The target is an OmpR/PhoB-type domain-containing protein from Actinomadura.

Target sequence, possibly a single domain of the protein: MHDPPVGAHLMISFAYLGPLEIQVHGRAERIPGRKQRQLLATLLIRNGQIVSIGEISEELWPEEPPKGAENAIQAHVSRLRRMLYDRSGSHFPLLTRDPGYQLDVPPDRVDAARFQELCNQARQRRGEGASPVLALYREALGLWRGPALQDVPCGPIRDAEAARLNRMKTLVATRVIEINLDEGYRPEEIIPVLEELISRNPLHERLYGQLMVALDRAGHPKEALEIYQELRREWRTNSAFRHRRHSSGGCIRFWGERMTNERRTD

Starting nanobody, numbered sequentially along the chain: EVKLVESGGGLVQPGGSLRLSCAASGFAIGLYSMGWYRQTPGKQRDLVADIRYSGSINYGDSVKGRFTISRDNTKNTVYLQMNSLKPEDTAVYYCAAATITENQFSYWGQGTQVTVSS

This is the structural model for those sequences.
């Protein structure tokens, strides 16, 4: 079997940091049918792994599979193979592998895999100064086009991956903010970013800590104190917050002590 | 408070040029994705151009090759250079901003009118 030229294979990629897309020659193409999107997403999330017919069935029909679910899956796989062939112009590696199916694409052709790799590189290069790390995080965030898997119907595999990717995106944002604060970047410019991130992640302790630091440095220590007091109130009324208070209380204590001392020096 | 103020709109003949400016205040545009949209009465806002936080630049199909988006972080201003203008480009042009984790633009200016006619 002779594979097609590398260039033909390189002209097709997959993106799910947003709506699920196949990108051919840089142009986004729709995947019609909801089940087709569910199947492709499942295989891409598990890229390089065999996904059993049972797992696929549970994903496509989370409540209860229809009679003949295996035959329906087989039909969807057949349609997906044809769609991939039509777009790539060649055989694409969507393989039958007992007890299921396997899609095996190079990770650099899957935006979520590229995102994870850029984040790993940024973490490995923390000691090399702010500029190269920020460039990697900027590139990583640039892969996003919307909420992960936005047009893929809910299912256990899809939901877990979307949640994981969203948490990674938030972690990247906190690292970008941390670096900008450490470099003495104008804190008033960071505050709107932090407020937006908090609105989407109201239980994220680090974001509140960063906001308190930014507010204090921008000359608004009263607002920083109000944020601290709001966190204490939420932690008393939420058992998950109360449990974490013991493990992360140093973060809040450190912020309070630092802010008080800085205001009194001048 | 985040604020975007467009300027540079006006009346121009077909084939002419205009340069739109968007002055931002209350945030540093270098930490944001910035964009230009346009809207004709009764229609949805259409993407004209954006420059993402990543540095990626995107144009609407109807303006590729004629329009150029740019930004000046030191002046906290985004520009749209519009060349070879056509009557179809007549619209209200809006400046937009999104934070580093937003994919849809959530901050908008009041808009500036561009009219292309004889």
């Amino acid at each position: 079997m002779h594979d097609p030229p590398v260039g033909a294979h390189l002209m097709i990629s997959f993106a799910y940091l947003g709506p699920l897309e196949i990108q051919v020659h840089g142009r986004a193409e729709r995947i019609p049918g909801r089940k087709q999107r569910q199947l492709l997403a499942t295989l891409l999330i598990r890229n390089g792994q065999i996904v059993s017919i049972g797992e696929i069935s549970e994903e496509l029909w989370p409540e209860e599979p229809p009679k003949g679910a295996e035959n329906a899956i087989q039909a969807h796989v057949s349609r997906l193979r044809r769609m991939l062939y039509d777009r790539s112009g060649s055989h694409f590696p969507l393989l039958t592998r007992d007890p299921g199916y396997q899609l095996d694409v190079p990770p650099d052709r899957v935006d979520a895999a590229r995102f994870q790799e850029l984040c790993n590189q940024a973490r490995q290069r923390r000691g090399e100064g702010a500029s190269p790390v920020l460039a990697l995080y900027r590139e990583a965030l640039g892969l996003w086009r919307g909420p992960a898997l936005q047009d893929v119907p809910c299912g256990p595999i899809r939901d877990a991956e979307a949640a994981r990717l969203n948490r990674m995106k938030t972690l990247v944002a906190t690292r970008v903010i941390e670096i900008n604060l450490d470099e003495g970047y104008r804190p008033e410019e960071i505050i709107p970013v932090l407020e937006e991130l908090i609105s989407r992640n109201p239980l994220h302790e680090r974001l509140y800590g960063q906001l308190m630091v930014a507010l204090d440095r921008a000359g608004h220590p009263k607002e920083a104190l109000e944020i601290y007091q709001e966190l204490r109130r939420e932690w008393r009324t939420n058992s998950a917050f109360r449990h974490r208070r013991h493990s992360s209380g140093g973060c809040i204590r450190f912020w309070g002590e630092r802010m008080t001392n800085e205001r009194r020096t001048d | 408070e985040v604020k975007l103020v467009e300027s540079g709109g006006g009346l121009v003949q077909p084939g002419g040029s205009l340069r739109l400016s968007c002055a931002a205040s209350g945030f540093a545009i270098g930490l944001y994705s910035m964009g230009w949209y346009r809207q004709t009465p009764g229609k949805q806002r259409d993407l004209v151009a954006d420059i993402r936080y990543s540095g990626s630049i995107n144009y609407g199909d109807s303006v590729k090759g004629r329009f150029t988006i740019s930004r000046d972080n030191t002046k906290n201003t985004v520009y749209l250079q519009m060349n070879s203008l056509k009557p179809e480009d007549t619209a209200v042009y809006y400046c937009a901003a999104a934070t580093i984790t937003e994919n849809q633009f959530s901050y908008w200016g009041q808009g500036t009118q561009v009219t292309v006619s004889s």

All structures and effects on binding described here are computed, not measured.

The first variant, E102G in the binder's CDR3 loop, is a poorer predicted binder than the starting design, which remains the baseline. Glu102 lies against the target's Glu196 and Arg200. Glycine removes a possible repulsion from Glu196, but the complex can no longer be modelled reliably. Losing the contact with Arg200 and loosening the loop may cost more than that relief is worth.

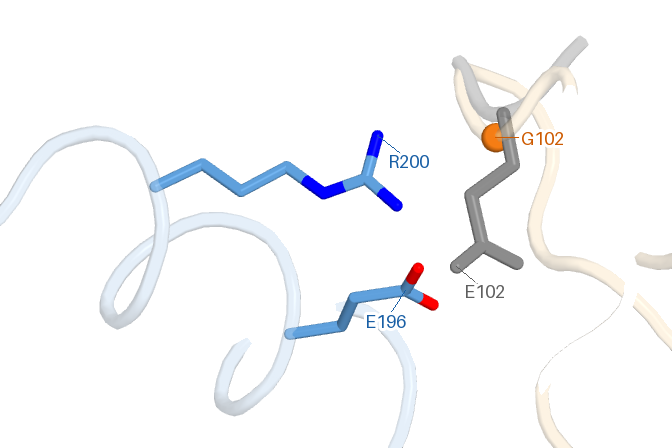
E102G beside target Glu196 and Arg200, with the old side chain in gray, the new residue in orange and the target's residues in blue. Dashes in these pictures mark polar contacts in a single prediction; the discussion ignores those that don't recur across predictions.

N103Q, also in CDR3, comes out ahead in the prediction and becomes the baseline. Asn103 hydrogen-bonds to the target's Lys169 and to the backbone of Trp144 and Gly146. Glutamine, one methylene longer, rests along the target loop of Trp144, Arg145 and Gly146. Its reach may suit that loop better, although the contacts alone do not explain the gain.

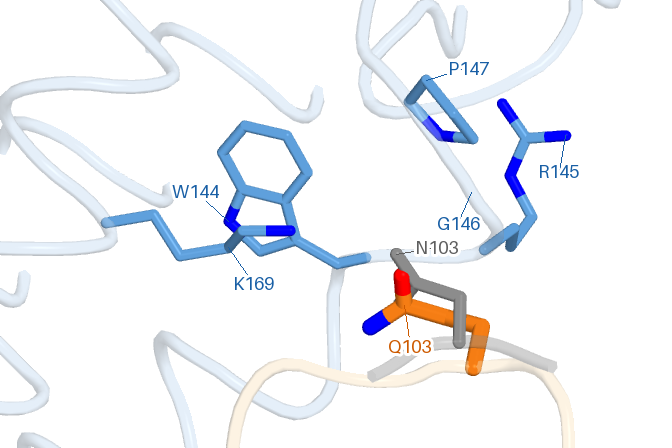
N103Q with target Trp144, Arg145, Gly146 and Lys169.

Combining Y53N in CDR2 with Y107N in CDR3 is predicted to weaken binding greatly. In the baseline, Tyr53 packs against the target's Arg138 and Leu141, while Tyr107 only grazes Pro192 and Glu196. With small amides in place of both rings, no dependable binding position emerges. Lost aromatic packing is a likely cause, but this pair cannot show how much each change contributes.

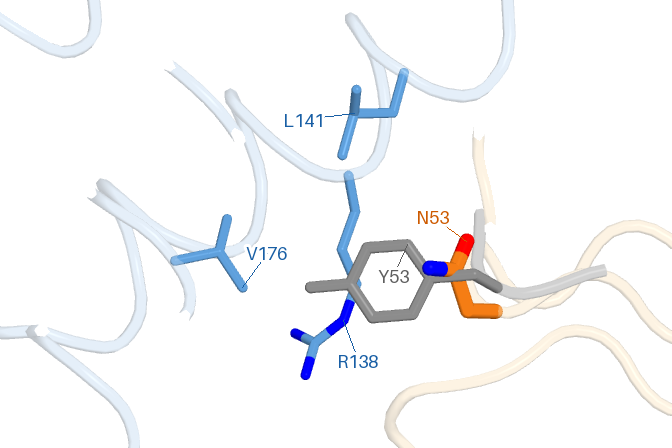
Y53N laid onto the baseline pose, near target Arg138, Leu141 and Val176.

G30S in CDR1, together with the reversal Q103N, comes out behind in the prediction. Gly30 only brushes the target's Tyr185, whereas Gln103 lies along the Trp144 to Gly146 loop. The variant's placement is uncertain. The result agrees with the earlier preference for glutamine, though Ser30 may also play a part, and the baseline keeps Gly30 and Gln103.

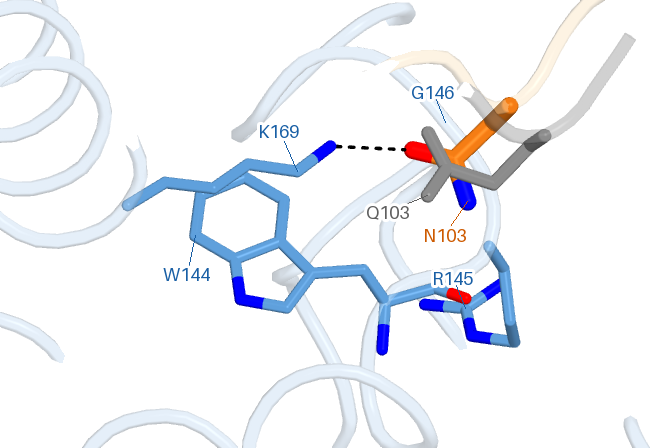
Q103N with target Trp144, Arg145, Gly146 and Lys169.

The pair S54W in CDR2 and T99V in CDR3 is favored by the calculation, and both changes enter the baseline. Ser54 hardly reaches the target, while tryptophan covers its Arg138, Leu141 and Gly142. Thr99 contacts the target's Glu196; valine, with a methyl in place of the hydroxyl, also meets the nonpolar Val193 and Leu197. Nearby, binder Thr101 moves from target Leu197 to Ala173, and binder Glu102 no longer sits close to the like charge of Glu196. Either change could account for the gain.

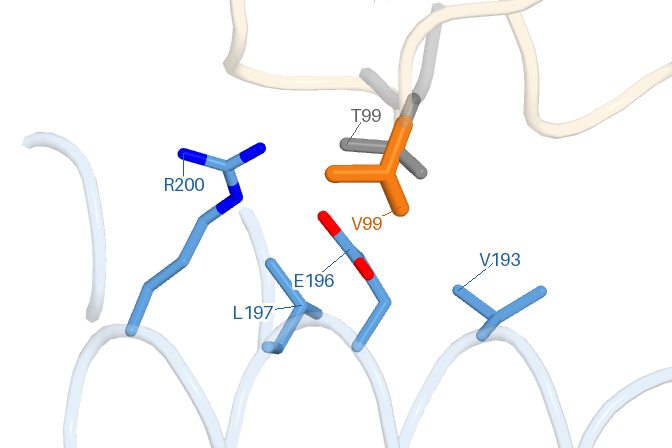
T99V among target Val193, Glu196, Leu197 and Arg200.

I100P with E102S, both in CDR3, gives a far poorer predicted binder. Ile100 sits on the target's Ala173 and Val176, and Glu102 now forms a salt bridge with Arg200. The variant cannot be placed with confidence. Proline restricts the backbone and offers less hydrophobic bulk, while serine lacks the charge, so both are plausible sources of the loss.

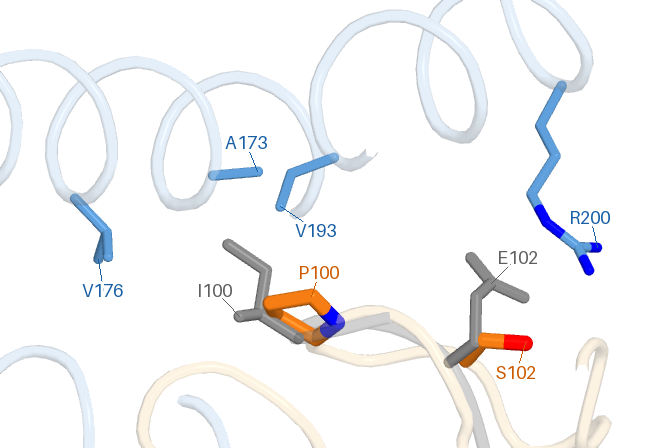
I100P and E102S laid onto the baseline pose, with target Ala173, Val176, Val193 and Arg200.

The reversal W54S is predicted to strengthen binding and is carried forward. Serine gives up the ring's packing on target Arg138, Leu141 and Gly142, while binder Thr101 returns from Ala173 to Leu197. Perhaps the bulky tryptophan keeps the rest of the binder from settling, despite its larger contact surface. This variant also isolates T99V: it is now the only difference from the N103Q design, so the predicted advance over that design belongs to valine.

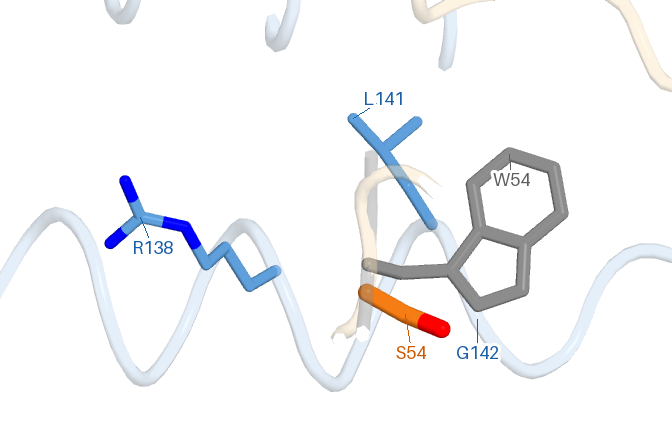
W54S beside target Arg138, Leu141 and Gly142.

L31F in CDR1 leaves predicted binding about the same, so leucine stays. Leu31 touches the target's Tyr185 and Val193, and phenylalanine extends to Val176, Ile177, Asn180 and Ile190 as well. However, binder Val2 loses its contact with Pro192, and binder Tyr32 its contact with Val193. The gains and losses may simply cancel.

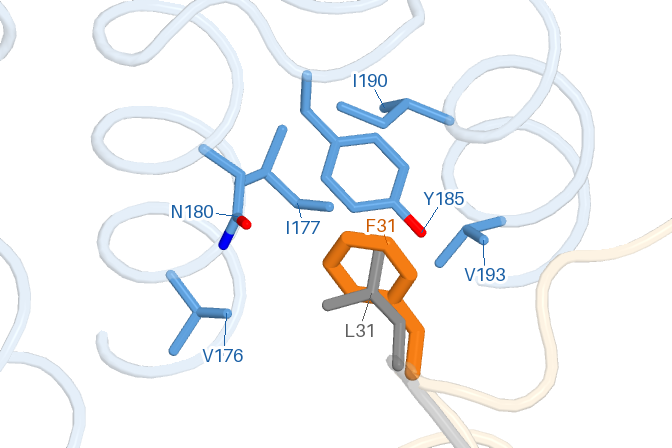
L31F with target Val176, Ile177, Asn180, Tyr185, Ile190 and Val193.

A28K, in the same loop, is strongly disfavored by the calculation. Ala28 rests on the target's Tyr185, and lysine keeps that contact while reaching Glu189, though without a salt bridge. In CDR3, Val99 gains contact with target Val193, but Gln103 loses a hydrogen bond that it makes to the Gly146 backbone in the current baseline. That loss may matter, yet these modest shifts do not readily explain so large a drop.

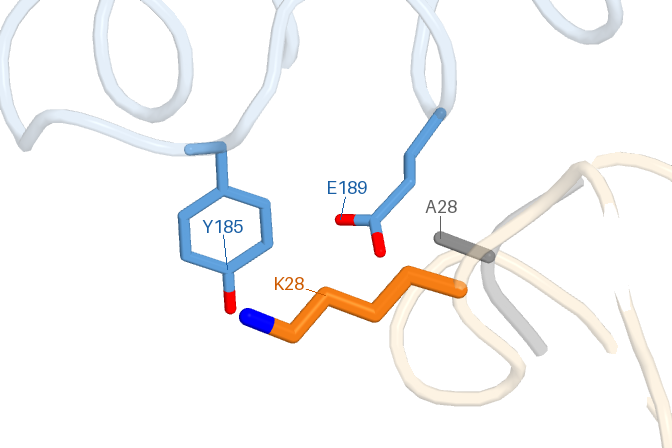
A28K beside target Tyr185 and Glu189.

T101F in CDR3 comes out far behind in the prediction. Thr101 fits against the target's Lys169 and Leu197, and its backbone hydrogen-bonds to Lys169. The phenylalanine variant yields no trustworthy model of the complex. A large ring probably cannot occupy this space while leaving the backbone in position for that bond.

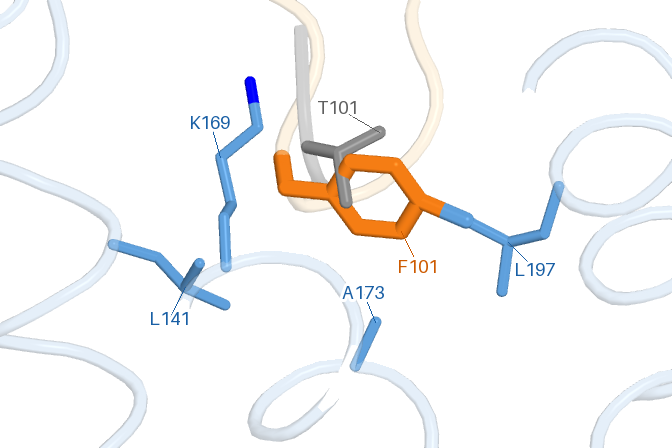
T101F among target Leu141, Lys169, Ala173 and Leu197.

At the neighboring position, E102Y makes a much poorer predicted binder. Tyrosine cannot reproduce the salt bridge from Glu102 to the target's Arg200, and the binder's position becomes uncertain. Since both tiny glycine and large tyrosine fall behind glutamate, the negative charge seems to count for more than size.

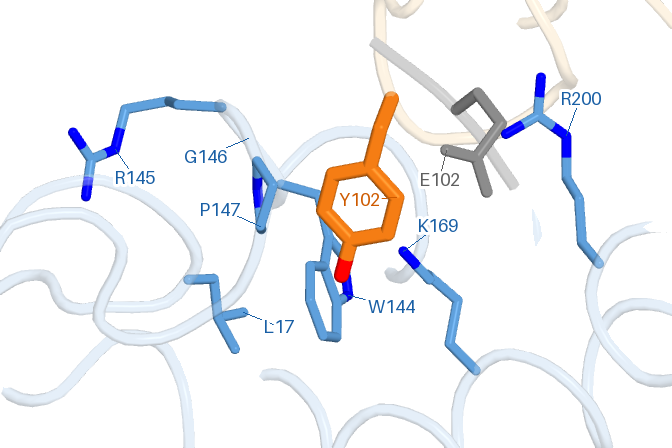
E102Y laid onto the baseline pose, with target residues including Trp144, Arg145, Lys169 and Arg200.

A28Y in CDR1 comes out roughly level in the prediction, and alanine is retained. Tyrosine trades alanine's contact with the target's Tyr185 for packing on Glu189 and a hydrogen bond between the two backbones, apparently an even exchange. Because this large residue is tolerated, bulk alone is unlikely to explain the result for lysine; its charge or flexibility may be responsible.

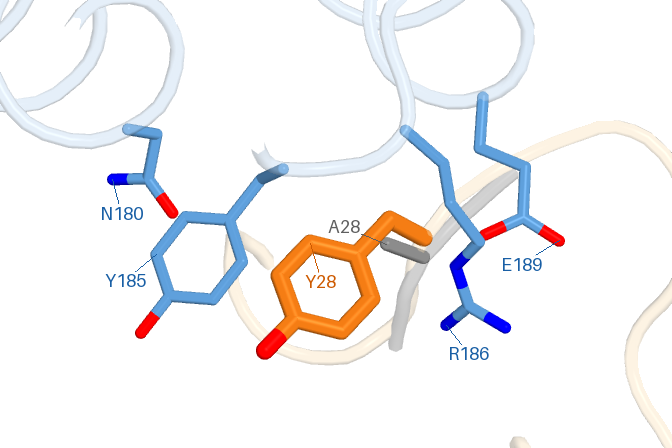
A28Y near target Asn180, Tyr185, Arg186 and Glu189.

The calculation strongly disfavors Y53L in CDR2. Tyr53 lies against the target's Arg138 and Leu141, and with leucine no reliable arrangement is found. A flat aromatic ring can pack along an arginine side chain in a way that branched leucine cannot. Hydrophobicity alone therefore seems insufficient, a reading that also fits the earlier variant containing Y53N.

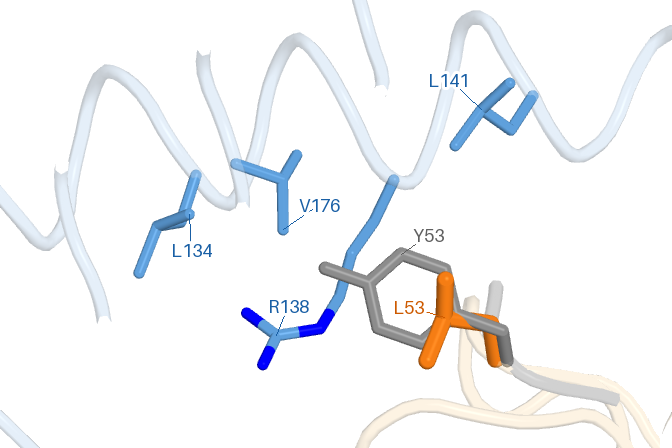
Y53L laid onto the baseline pose, near target Leu134, Arg138, Leu141 and Val176.

V99D in CDR3 is predicted to weaken binding sharply. Val99 packs against the target's Glu196 and Leu197, whereas the aspartate variant has no well-defined placement. Aspartate would put a negative charge beside both an acidic residue and a nonpolar one. The order of valine, then threonine, then aspartate suggests that polarity is costly here.

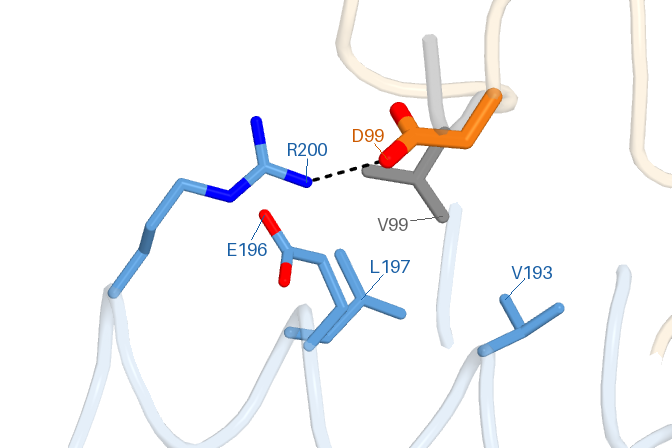
V99D among target Val193, Glu196, Leu197 and Arg200.

I100T, next along the loop, is a far poorer predicted binder. Ile100 covers a hydrophobic patch formed by the target's helical residues Leu141, Ala173 and Val176. Threonine keeps the branched shape but is shorter and polar, and the modelled complex becomes unreliable. The patch probably needs isoleucine's nonpolar bulk, which proline also fails to supply.

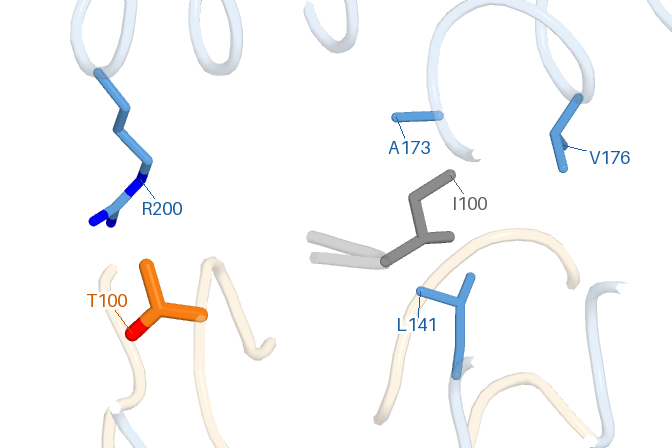
I100T laid onto the baseline pose, with target Leu141, Ala173, Val176 and Arg200.

S106Y, late in CDR3, falls far behind in the prediction. Ser106 only skims the target's Glu196 and Arg200, and tyrosine finds no consistent partner. The whole binder shifts, losing the hydrogen bond from Gln103 to target Gly146 and the packing of Tyr107 on target Glu196. A position with little contact of its own may still need to stay small for its neighbors to fit.

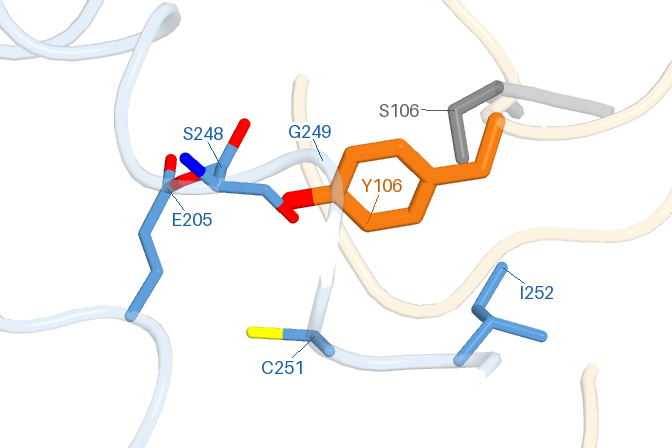
S106Y with the baseline binder laid onto the variant's pose, near target Glu205, Ser248, Gly249, Cys251 and Ile252.

T101E in CDR3 is heavily disfavored by the calculation. Glutamate could in principle pair with the target's Lys169, but no convincing complex results. Thr101 bonds to that lysine through its backbone and also touches the nonpolar Leu197. Taken with T101F, this suggests a tight site that suits a compact, uncharged residue.

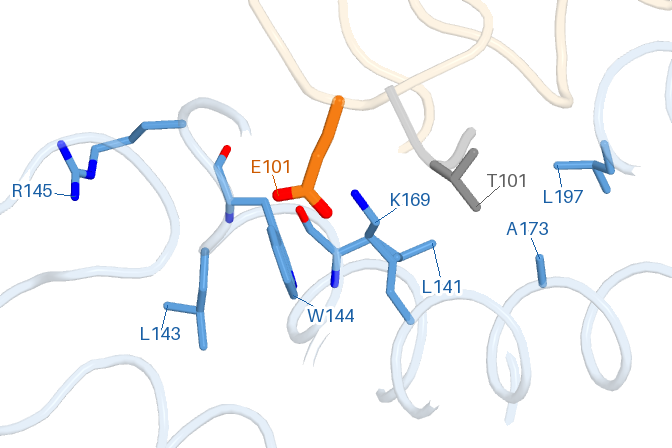
T101E laid onto the baseline pose, with target residues including Leu141, Lys169, Ala173 and Leu197.

The best design overall is the baseline reached with W54S, which differs from the start only by T99V and N103Q. It is a far better predicted binder than the starting design, and its interface is modelled with moderate confidence.

Final sequence: EVKLVESGGGLVQPGGSLRLSCAASGFAIGLYSMGWYRQTPGKQRDLVADIRYSGSINYGDSVKGRFTISRDNTKNTVYLQMNSLKPEDTAVYYCAAAVITEQQFSYWGQGTQVTVSS

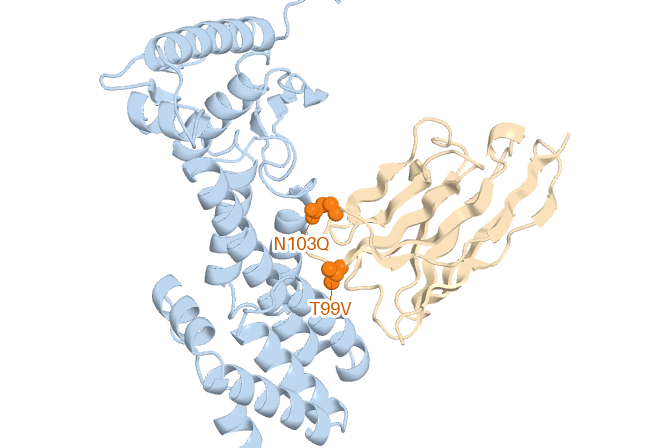
The final complex, with the target in pale blue, the binder in pale orange and the changed side chains, Val99 and Gln103, as orange spheres.

Against this target, the predictions favor an interface carried mainly by CDR3. They prefer nonpolar, branched side chains at binder positions 99 and 100: valine against target Glu196 and Leu197, and isoleucine on Leu141, Ala173 and Val176. The loop continues best with a compact Thr101 whose backbone bonds to target Lys169, an acidic Glu102 paired with Arg200, and Gln103 along the Trp144 to Gly146 loop. In CDR2, they favor the aromatic Tyr53 against target Arg138 and Leu141.

CDR1 accepts tyrosine at 28 or phenylalanine at 31 without predicted benefit. The changes to avoid are polar residues at 99 or 100, bulk or negative charge at 101, loss of the charge at 102 or the ring at 53, lysine at 28, and large aromatics at 54 or 106. In these predictions, a larger contact surface at one residue does not by itself make a better binder.